# A nanobody interface on a CRISPR-associated protein from Tannerella forsythia

The surface covered by the nanobody comprised two helices of a Tannerella forsythia CRISPR-associated protein and the segments following them, where hydrophobic side chains lay among charged ones. All structures and binding effects described here were predicted by computation, and none was measured.

Target sequence: MLINLSNHPFPEWSERQKKEAWRLFGEVEDWHFPPIDPESTASEIEKLAEDYFQKLAVRIASIPDVAIHLMGEMTFSFALLKKLQESKIDCYASTANRNVNILASGEKVVRFDFVKFRKYG

Starting nanobody: QVQLVESGGGLVQPGGSLRLSCVASGFIYSPDTLLVLGWFRQAPGKEREGLSLIWINLGGRTSYSDSVKGRFTISRDNAKNTVYLQMNSLKPEDTAVYYCVAIKTRGSTRRVYWGQGTQVTVSS

Folding the sequences together gives this model.
């Protein structure tokens, strides 16, 4: 099973990304990535990461083959990643090709095309 | 071999307290082995739900689900190889079979062991 903790819910994933997740991990369970207040202190982010770690740990404790797809605000993500890795929980990010199209209005449209799941080191 | 035996279940009134015990045996310490003990519960017609964990190897780190945080406390007595769940402010929705769990991780291998369960009933 893959826990998706990112700002990109599983229904919005490309067919390529969905198939690769199924192949590597099986089912995907979406978790809402928390909004990170830009005014938050490092201490507040550490506490939020601890809170999420505790919820994740009890959710996945009985699941033998589980990984976390973790992508979002960097300071929260790094704090949570450290806790997950200390508990020997495998974590992944998605890699993508970044495609930029500029519309006639001058507006930029950015699209990410999934490439692979990459394990955090 | 890991073996887990729960006790301390029973009938209690709403607002009451119970203390569950789990005697755990067969643990083999290794520097590359992570050992976690904890409690799950299963209410009739519902999926088994994780409540609390305690890490044996990480300085006794604990975790709680939101549903029990502030009401339940996990602890251990290493001398007796026993893990406890102190349950306070019990509610009818806490009625379930409570299971002791052990999670043993060595390298990339993760194994889950369950106790037999103990019934907790919260009713007037």
């Amino acid at each position: 099973m893959l826990i998706n903790l990112s700002n990109h819910p599983f229904p919005e994933w490309s067919e390529r990304q969905k198939k690769e997740a199924w192949r590597l991990f099986g089912e995907v369970e979406d978790w809402h990535f928390p909004p990170i207040d830009p005014e938050s202190t490092a201490s507040e982010i550490e506490k939020l990461a601890e809170d999420y770690f505790q919820k994740l740990a009890v959710r996945i404790a009985s699941i033998p083959d589980v990984a976390i797809h973790l992508m979002g605000e960097m300071t929260f993500s790094f704090a949570l990643l450290k806790k997950l890795q200390e508990s020997k929980i495998d974590c992944y990010a998605s890699t993508a090709n970044r495609n930029v199209n500029i519309l006639a209005s001058g507006e930029k449209v950015v699209r990410f095309d999934f490439v692979k799941f990459r394990k955090y080191g | 071999q890991v073996q887990l035996v729960e006790s301390g279940g029973g009938l209690v009134q709403p607002g009451g307290s119970l203390r569950l015990s789990c005697v755990a045996s067969g643990f083999i310490y290794s520097p590359d082995t992570l050992l976690v003990l904890g409690w799950f519960r299963q209410a009739p017609g519902k999926e088994r739900e994780g409540l609390s964990l305690i890490w044996i190897n990480l300085g006794g780190r604990t975790s709680y689900s939101d549903s029990v945080k502030g009401r339940f406390t996990i602890s251990r007595d290493n001398a007796k190889n026993t893990v406890y769940l102190q349950m306070n402010s019990l509610k009818p929705e806490d009625t379930a079979v409570y299971y002791c769990v052990a999670i043993k991780t060595r390298g990339s291998t993760r194994r889950v062991y369950w106790g037999q369960g103990t019934q907790v009933t919260v009713s007037s």

Residues were numbered sequentially along each chain, without an antibody numbering scheme. Each mutant was made from and compared with the reference, the best design at that point.

## The helical face and the surrounding CDRs

The first mutant was D32→S + L34→G + L58→E + T62→I. Binder L34 had rested against target S87 and K88, while the other three only grazed the target. Predicted affinity was far lower, and no reliable binding pose emerged. Removing the L34 side chain plausibly contributed, although its effect was not isolated.

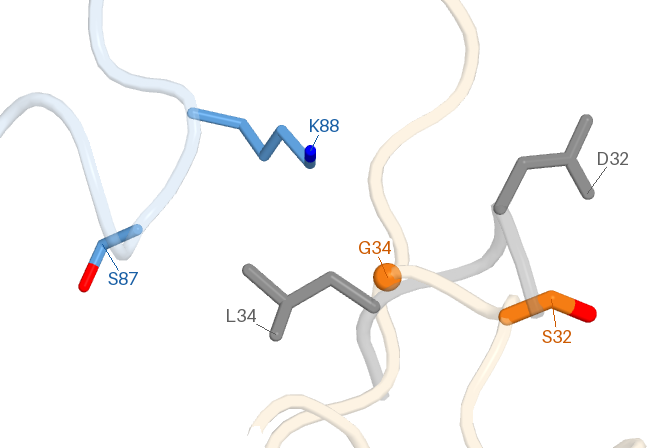
L34→G and D32→S beside target S87 and K88, with old side chains in gray, new ones in orange and target residues in blue. Dashes in these pictures mark polar contacts in a single prediction; the text follows the consensus of the predictions, so the two can differ.

W55→K + R110→M replaced a CDR2 tryptophan that lay against target F53 and A57 and hydrogen-bonded to S87, and a CDR3 arginine that bonded to the backbone of target I60 and A61. Computed binding went down sharply, and the nanobody could not be placed with confidence. Either loss might have been responsible, since lysine lacks an aromatic face and methionine cannot donate side-chain hydrogen bonds.

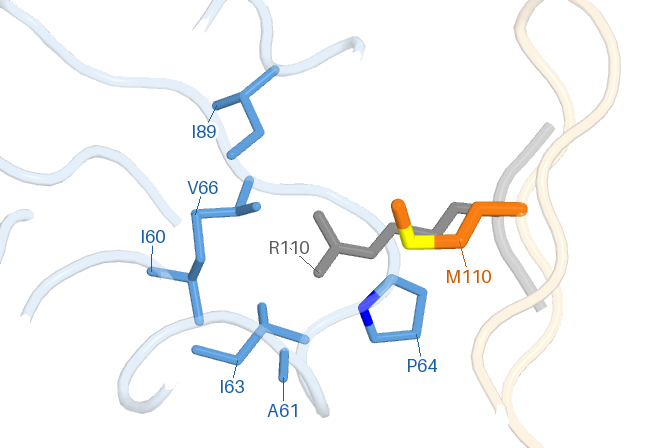
R110→M, laid onto the earlier pose, near target I60, A61, I63 and P64.

In Y29→V + G107→N + T109→R + R111→E, none of the original residues had made steady contact with the target. The modelled interface improved, and this mutant became the reference. Binder R109 formed a salt bridge with target D65, binder S108 hydrogen-bonded to target D90, and the R110 backbone paired with that of target P64. CDR3 may have become better seated, but no single replacement could be credited.

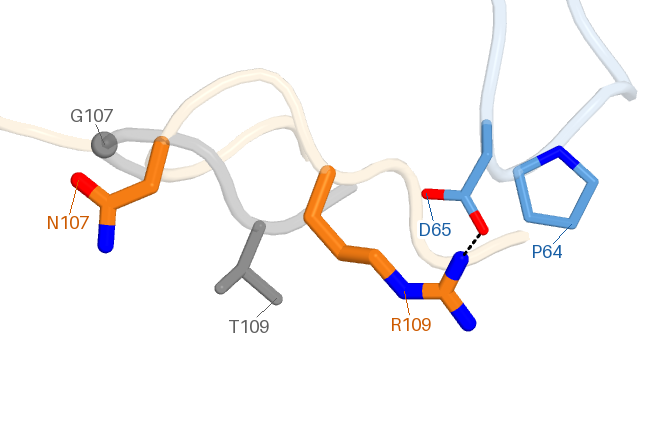
T109→R and G107→N near target P64 and D65.

R109→K exchanged the arginine paired with target D65 for another cation. Predicted affinity was essentially unchanged, and the reference was kept. Lysine only brushed D65, suggesting that the salt bridge itself contributed little.

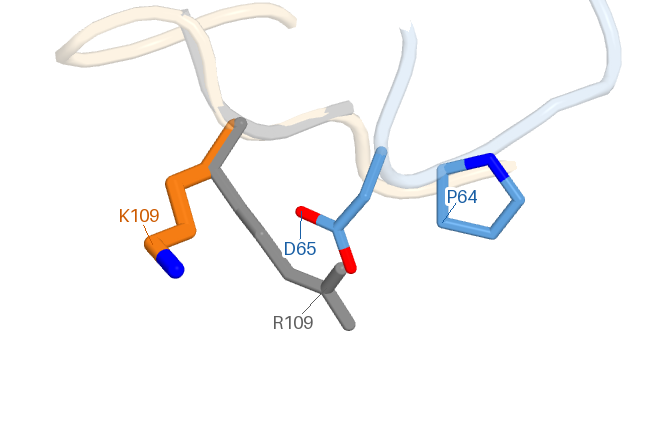
R109→K beside target P64 and D65.

S30→P + N57→Q altered CDR1 and CDR2 residues that had no persistent target contact. Computed binding went up, and both replacements were carried forward. Neither new residue engaged the target, but binder S108 gained a hydrogen bond to the backbone of target K88, and binder R110 settled against target I63. Proline may have stiffened CDR1, although the contacts offered no direct explanation.

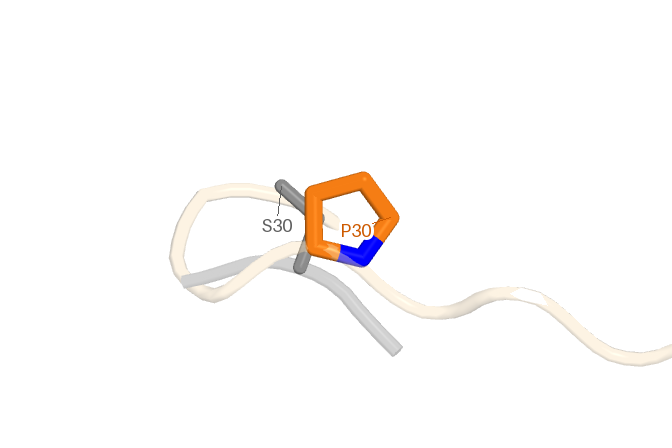
S30→P, with no target residue close enough to be drawn.

T62→N + I103→W changed a threonine that skimmed target Q54 and an isoleucine that sat on target A61. The modelled interface deteriorated severely. Binder W103 still met A61, and the N62 backbone bonded to Q54, but contacts shifted elsewhere, with binder R110 leaving target I60 and R109 losing its salt bridge. The bulky indole may have displaced CDR3, though the two replacements were not separated.

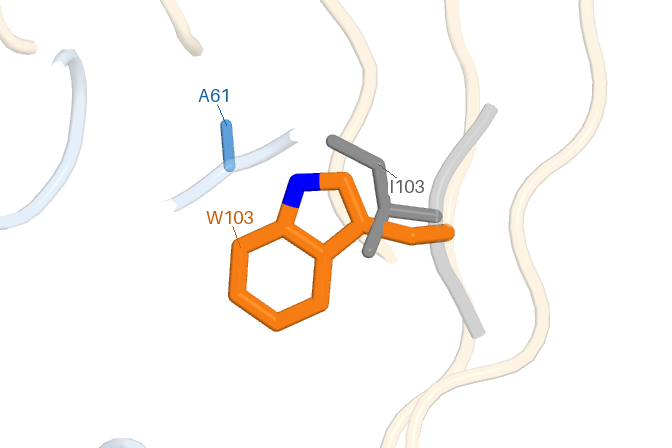
I103→W beside target A61.

## CDR3 and the target segments beyond the helices

R110→N shortened a binder residue that lay across target I60, A61, I63 and P64. Predicted affinity increased, making this the new reference. Asparagine hydrogen-bonded to the backbone of target I60 and I63 and kept the main-chain bond to P64. Binder S108 exchanged some earlier hydrogen bonds for new ones to the backbone of target V66. The short amide probably matched the exposed backbone and let CDR3 lie closer.

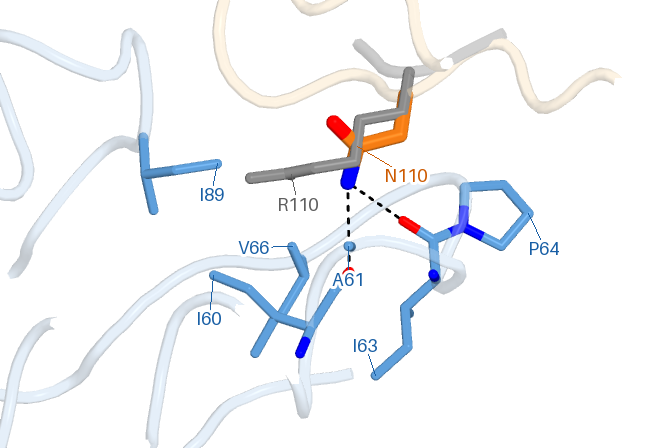
R110→N among target I60, I63, P64 and V66.

R61→K + N110→Y replaced that asparagine together with the CDR2 arginine that formed a salt bridge with target E50 and leaned on F53. Predicted affinity was much lower, with no dependable pose. A tyrosine ring was probably too large to reproduce the amide's backbone bonds, although the lysine could also have contributed.

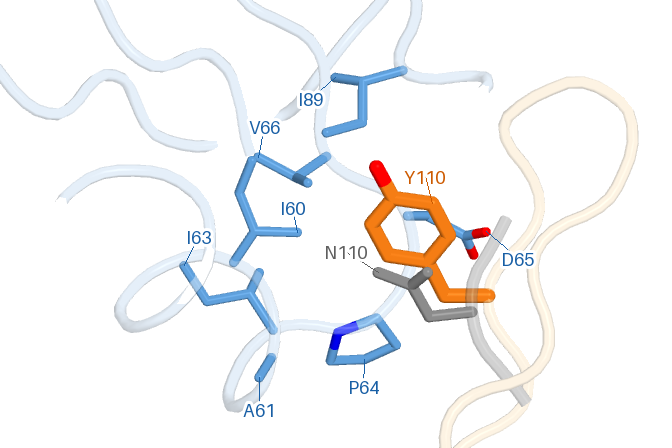
N110→Y near target I60, I63, P64 and D65.

The same two binder residues were changed in R61→K + N110→R, which restored the original arginine at position 110. Computed binding went down steeply. Binder K61 still touched target F53 but lost the E50 salt bridge, while CDR3 lost its bonds to the backbone of target I60, I63 and V66. The reversion probably explained part of the decline, and the shorter reach of lysine may have added to it.

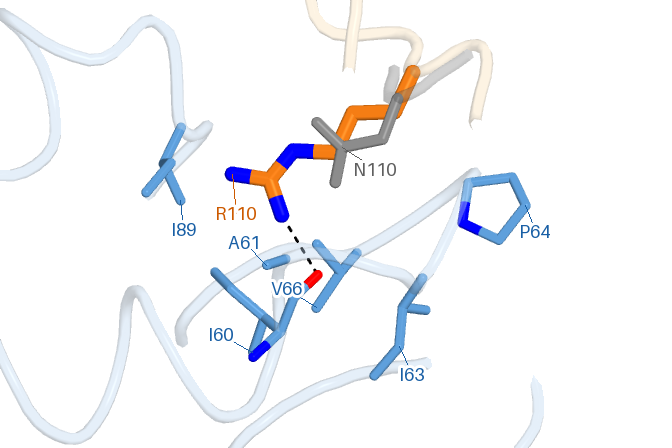
N110→R near target I60, I63, P64 and V66.

R109→H placed an imidazole where arginine had paired with target D65. The modelled interface was about as good as before, and arginine was retained. Histidine hydrogen-bonded to D65 and to the backbone of target P64, against which it also packed. As with lysine, this position appeared tolerant of another polar side chain.

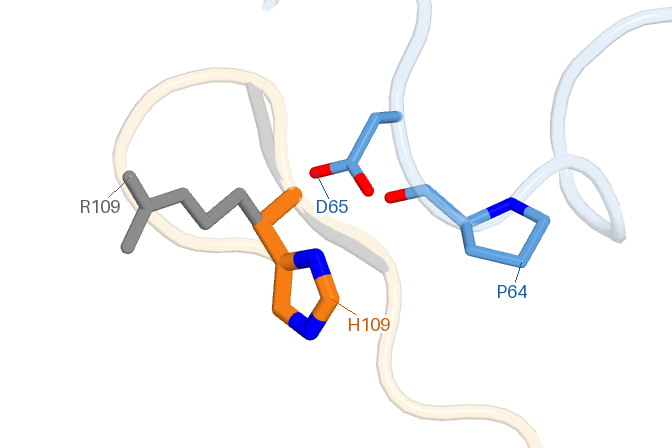
R109→H beside target P64 and D65.

V36→T + E111→R involved two binder residues without lasting target contacts. Computed binding stayed about level, so neither replacement was kept. The new residues also made no steady contact, which probably explained why even a charge reversal mattered little.

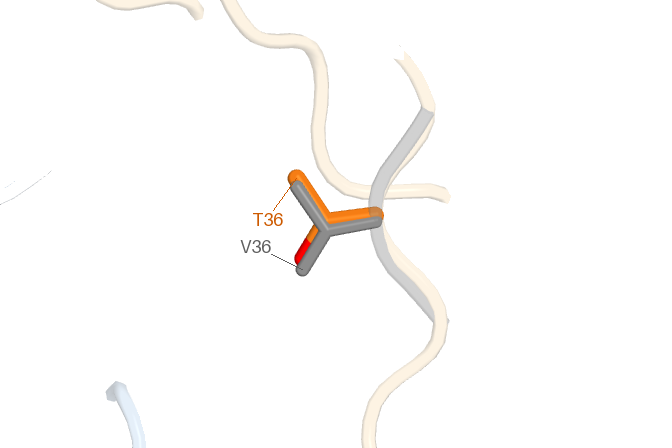
V36→T, with no target residue near enough to be shown.

## The target's K88 loop and the neighbouring helical face

S108→Q replaced a serine that hydrogen-bonded to the backbone of target V66, K88 and D90. Predicted affinity decreased greatly. Glutamine lay against K88 and D90 but made none of those bonds, suggesting that its longer side chain held the two backbones apart.

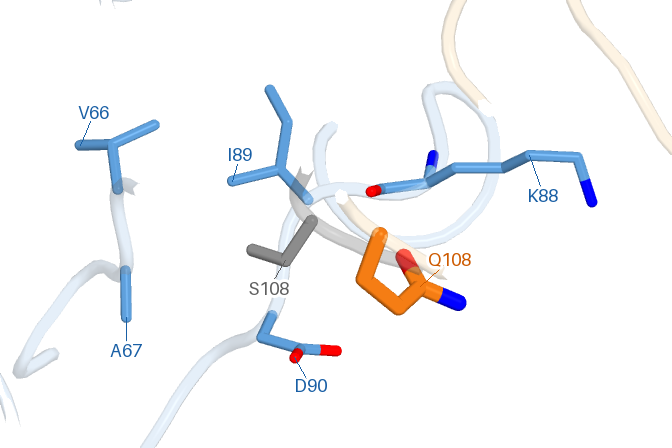
S108→Q among target V66, K88 and D90.

L34→I substituted an isomer for the leucine resting on target S87 and K88. Predicted affinity was lower. Isoleucine touched the same residues, and binder L58 gained contact with target E86, so the contacts did not explain the decline. Branching nearer the backbone may have fitted CDR1 less well.

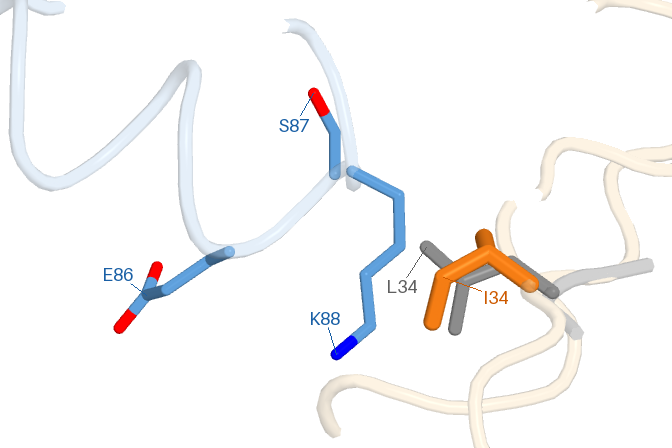
L34→I beside target E86, S87 and K88.

L34→V + L53→Y + L58→I + S108→V changed both of those positions again, along with binder L53, which covered target A57, V58 and A61, and binder L58, which grazed target E86 and S87. The modelled interface deteriorated drastically, leaving no credible pose. Valine lacked the serine hydroxyl and tyrosine may have crowded the helix, but the individual effects were unresolved.

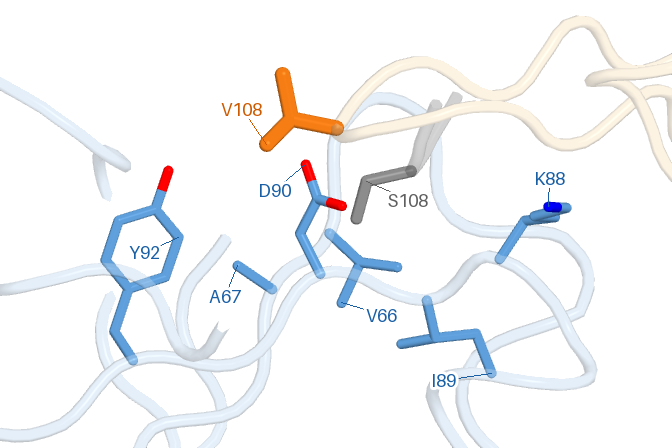
S108→V near target V66, K88, D90 and Y92.

I103→V trimmed a methyl group from the side chain touching target A61. Predicted affinity hardly moved, and the reference stood. Valine preserved the contact, so a smaller aliphatic residue seemed sufficient.

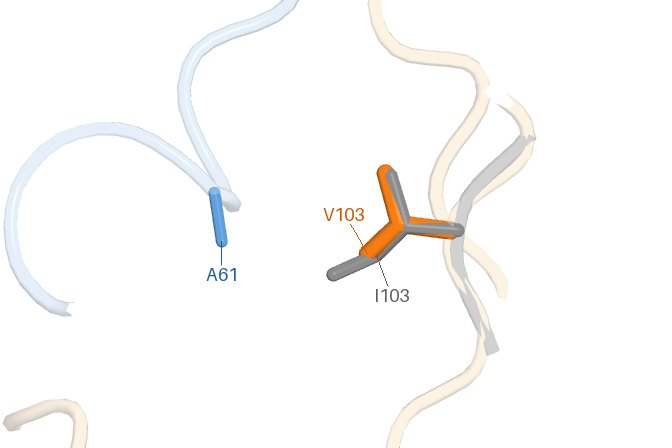
I103→V beside target A61.

R61→K + I103→W + R109→N + N110→I altered the binder's respective partners for target E50, A61, D65 and the backbone of I60 and I63. Computed binding went far down, and the pose became uncertain. Isoleucine could not supply the amide's hydrogen bonds, and the first two replacements had already appeared in unfavourable combinations, so several causes were plausible.

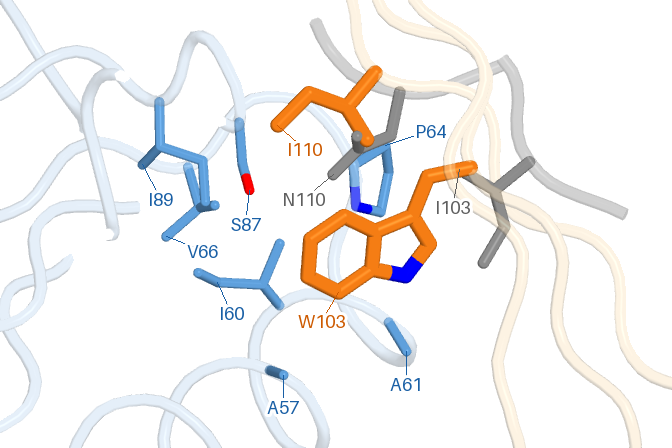
N110→I and I103→W near target A57, I60, A61 and P64.

## The interface as a whole

The best design was the reference established by R110→N. It carried Y29→V + S30→P + N57→Q + G107→N + T109→R + R110→N + R111→E. Its predicted affinity was far higher than that of the starting nanobody, and its interface was modelled with confidence.

Final nanobody: QVQLVESGGGLVQPGGSLRLSCVASGFIVPPDTLLVLGWFRQAPGKEREGLSLIWIQLGGRTSYSDSVKGRFTISRDNAKNTVYLQMNSLKPEDTAVYYCVAIKTRNSRNEVYWGQGTQVTVSS

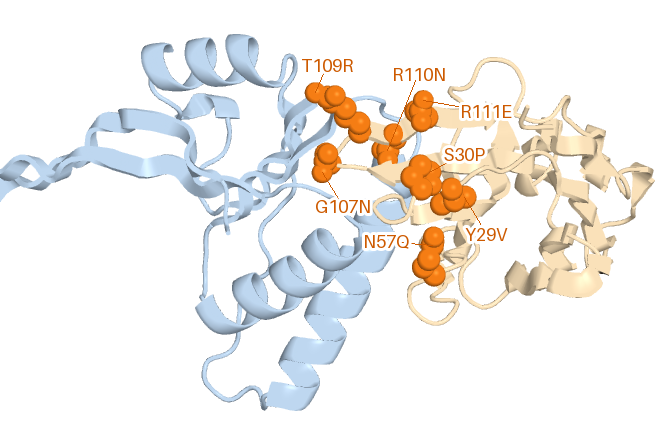
The final complex, with the target in pale blue, the binder in pale orange and side chains that differ from the start as orange spheres.

The predictions favoured a CDR3 that met the target backbone with short polar residues. Single replacements supported serine over glutamine at binder position 108, facing target V66, K88 and D90, and asparagine over arginine at 110, facing target I60, I63 and P64. They also favoured leucine over isoleucine at binder position 34, against target S87 and K88. Binder position 103 accepted isoleucine or valine, and 109 accepted arginine, lysine or histidine. Binder P30 and Q57 helped as a pair without steady target contact.

On the helical face, the favoured design kept the binder's aliphatic L53 and aromatic W55 over the hydrophobic patch around target A57, and binder R61 beside target E50, although these positions were changed only in combinations. The clearest changes to avoid were longer side chains at binder positions 108 and 110 and loss of the leucine at 34. With less certainty, the predictions also disfavoured bulky aromatics at binder positions 53 and 103, and lysine at 55 or 61.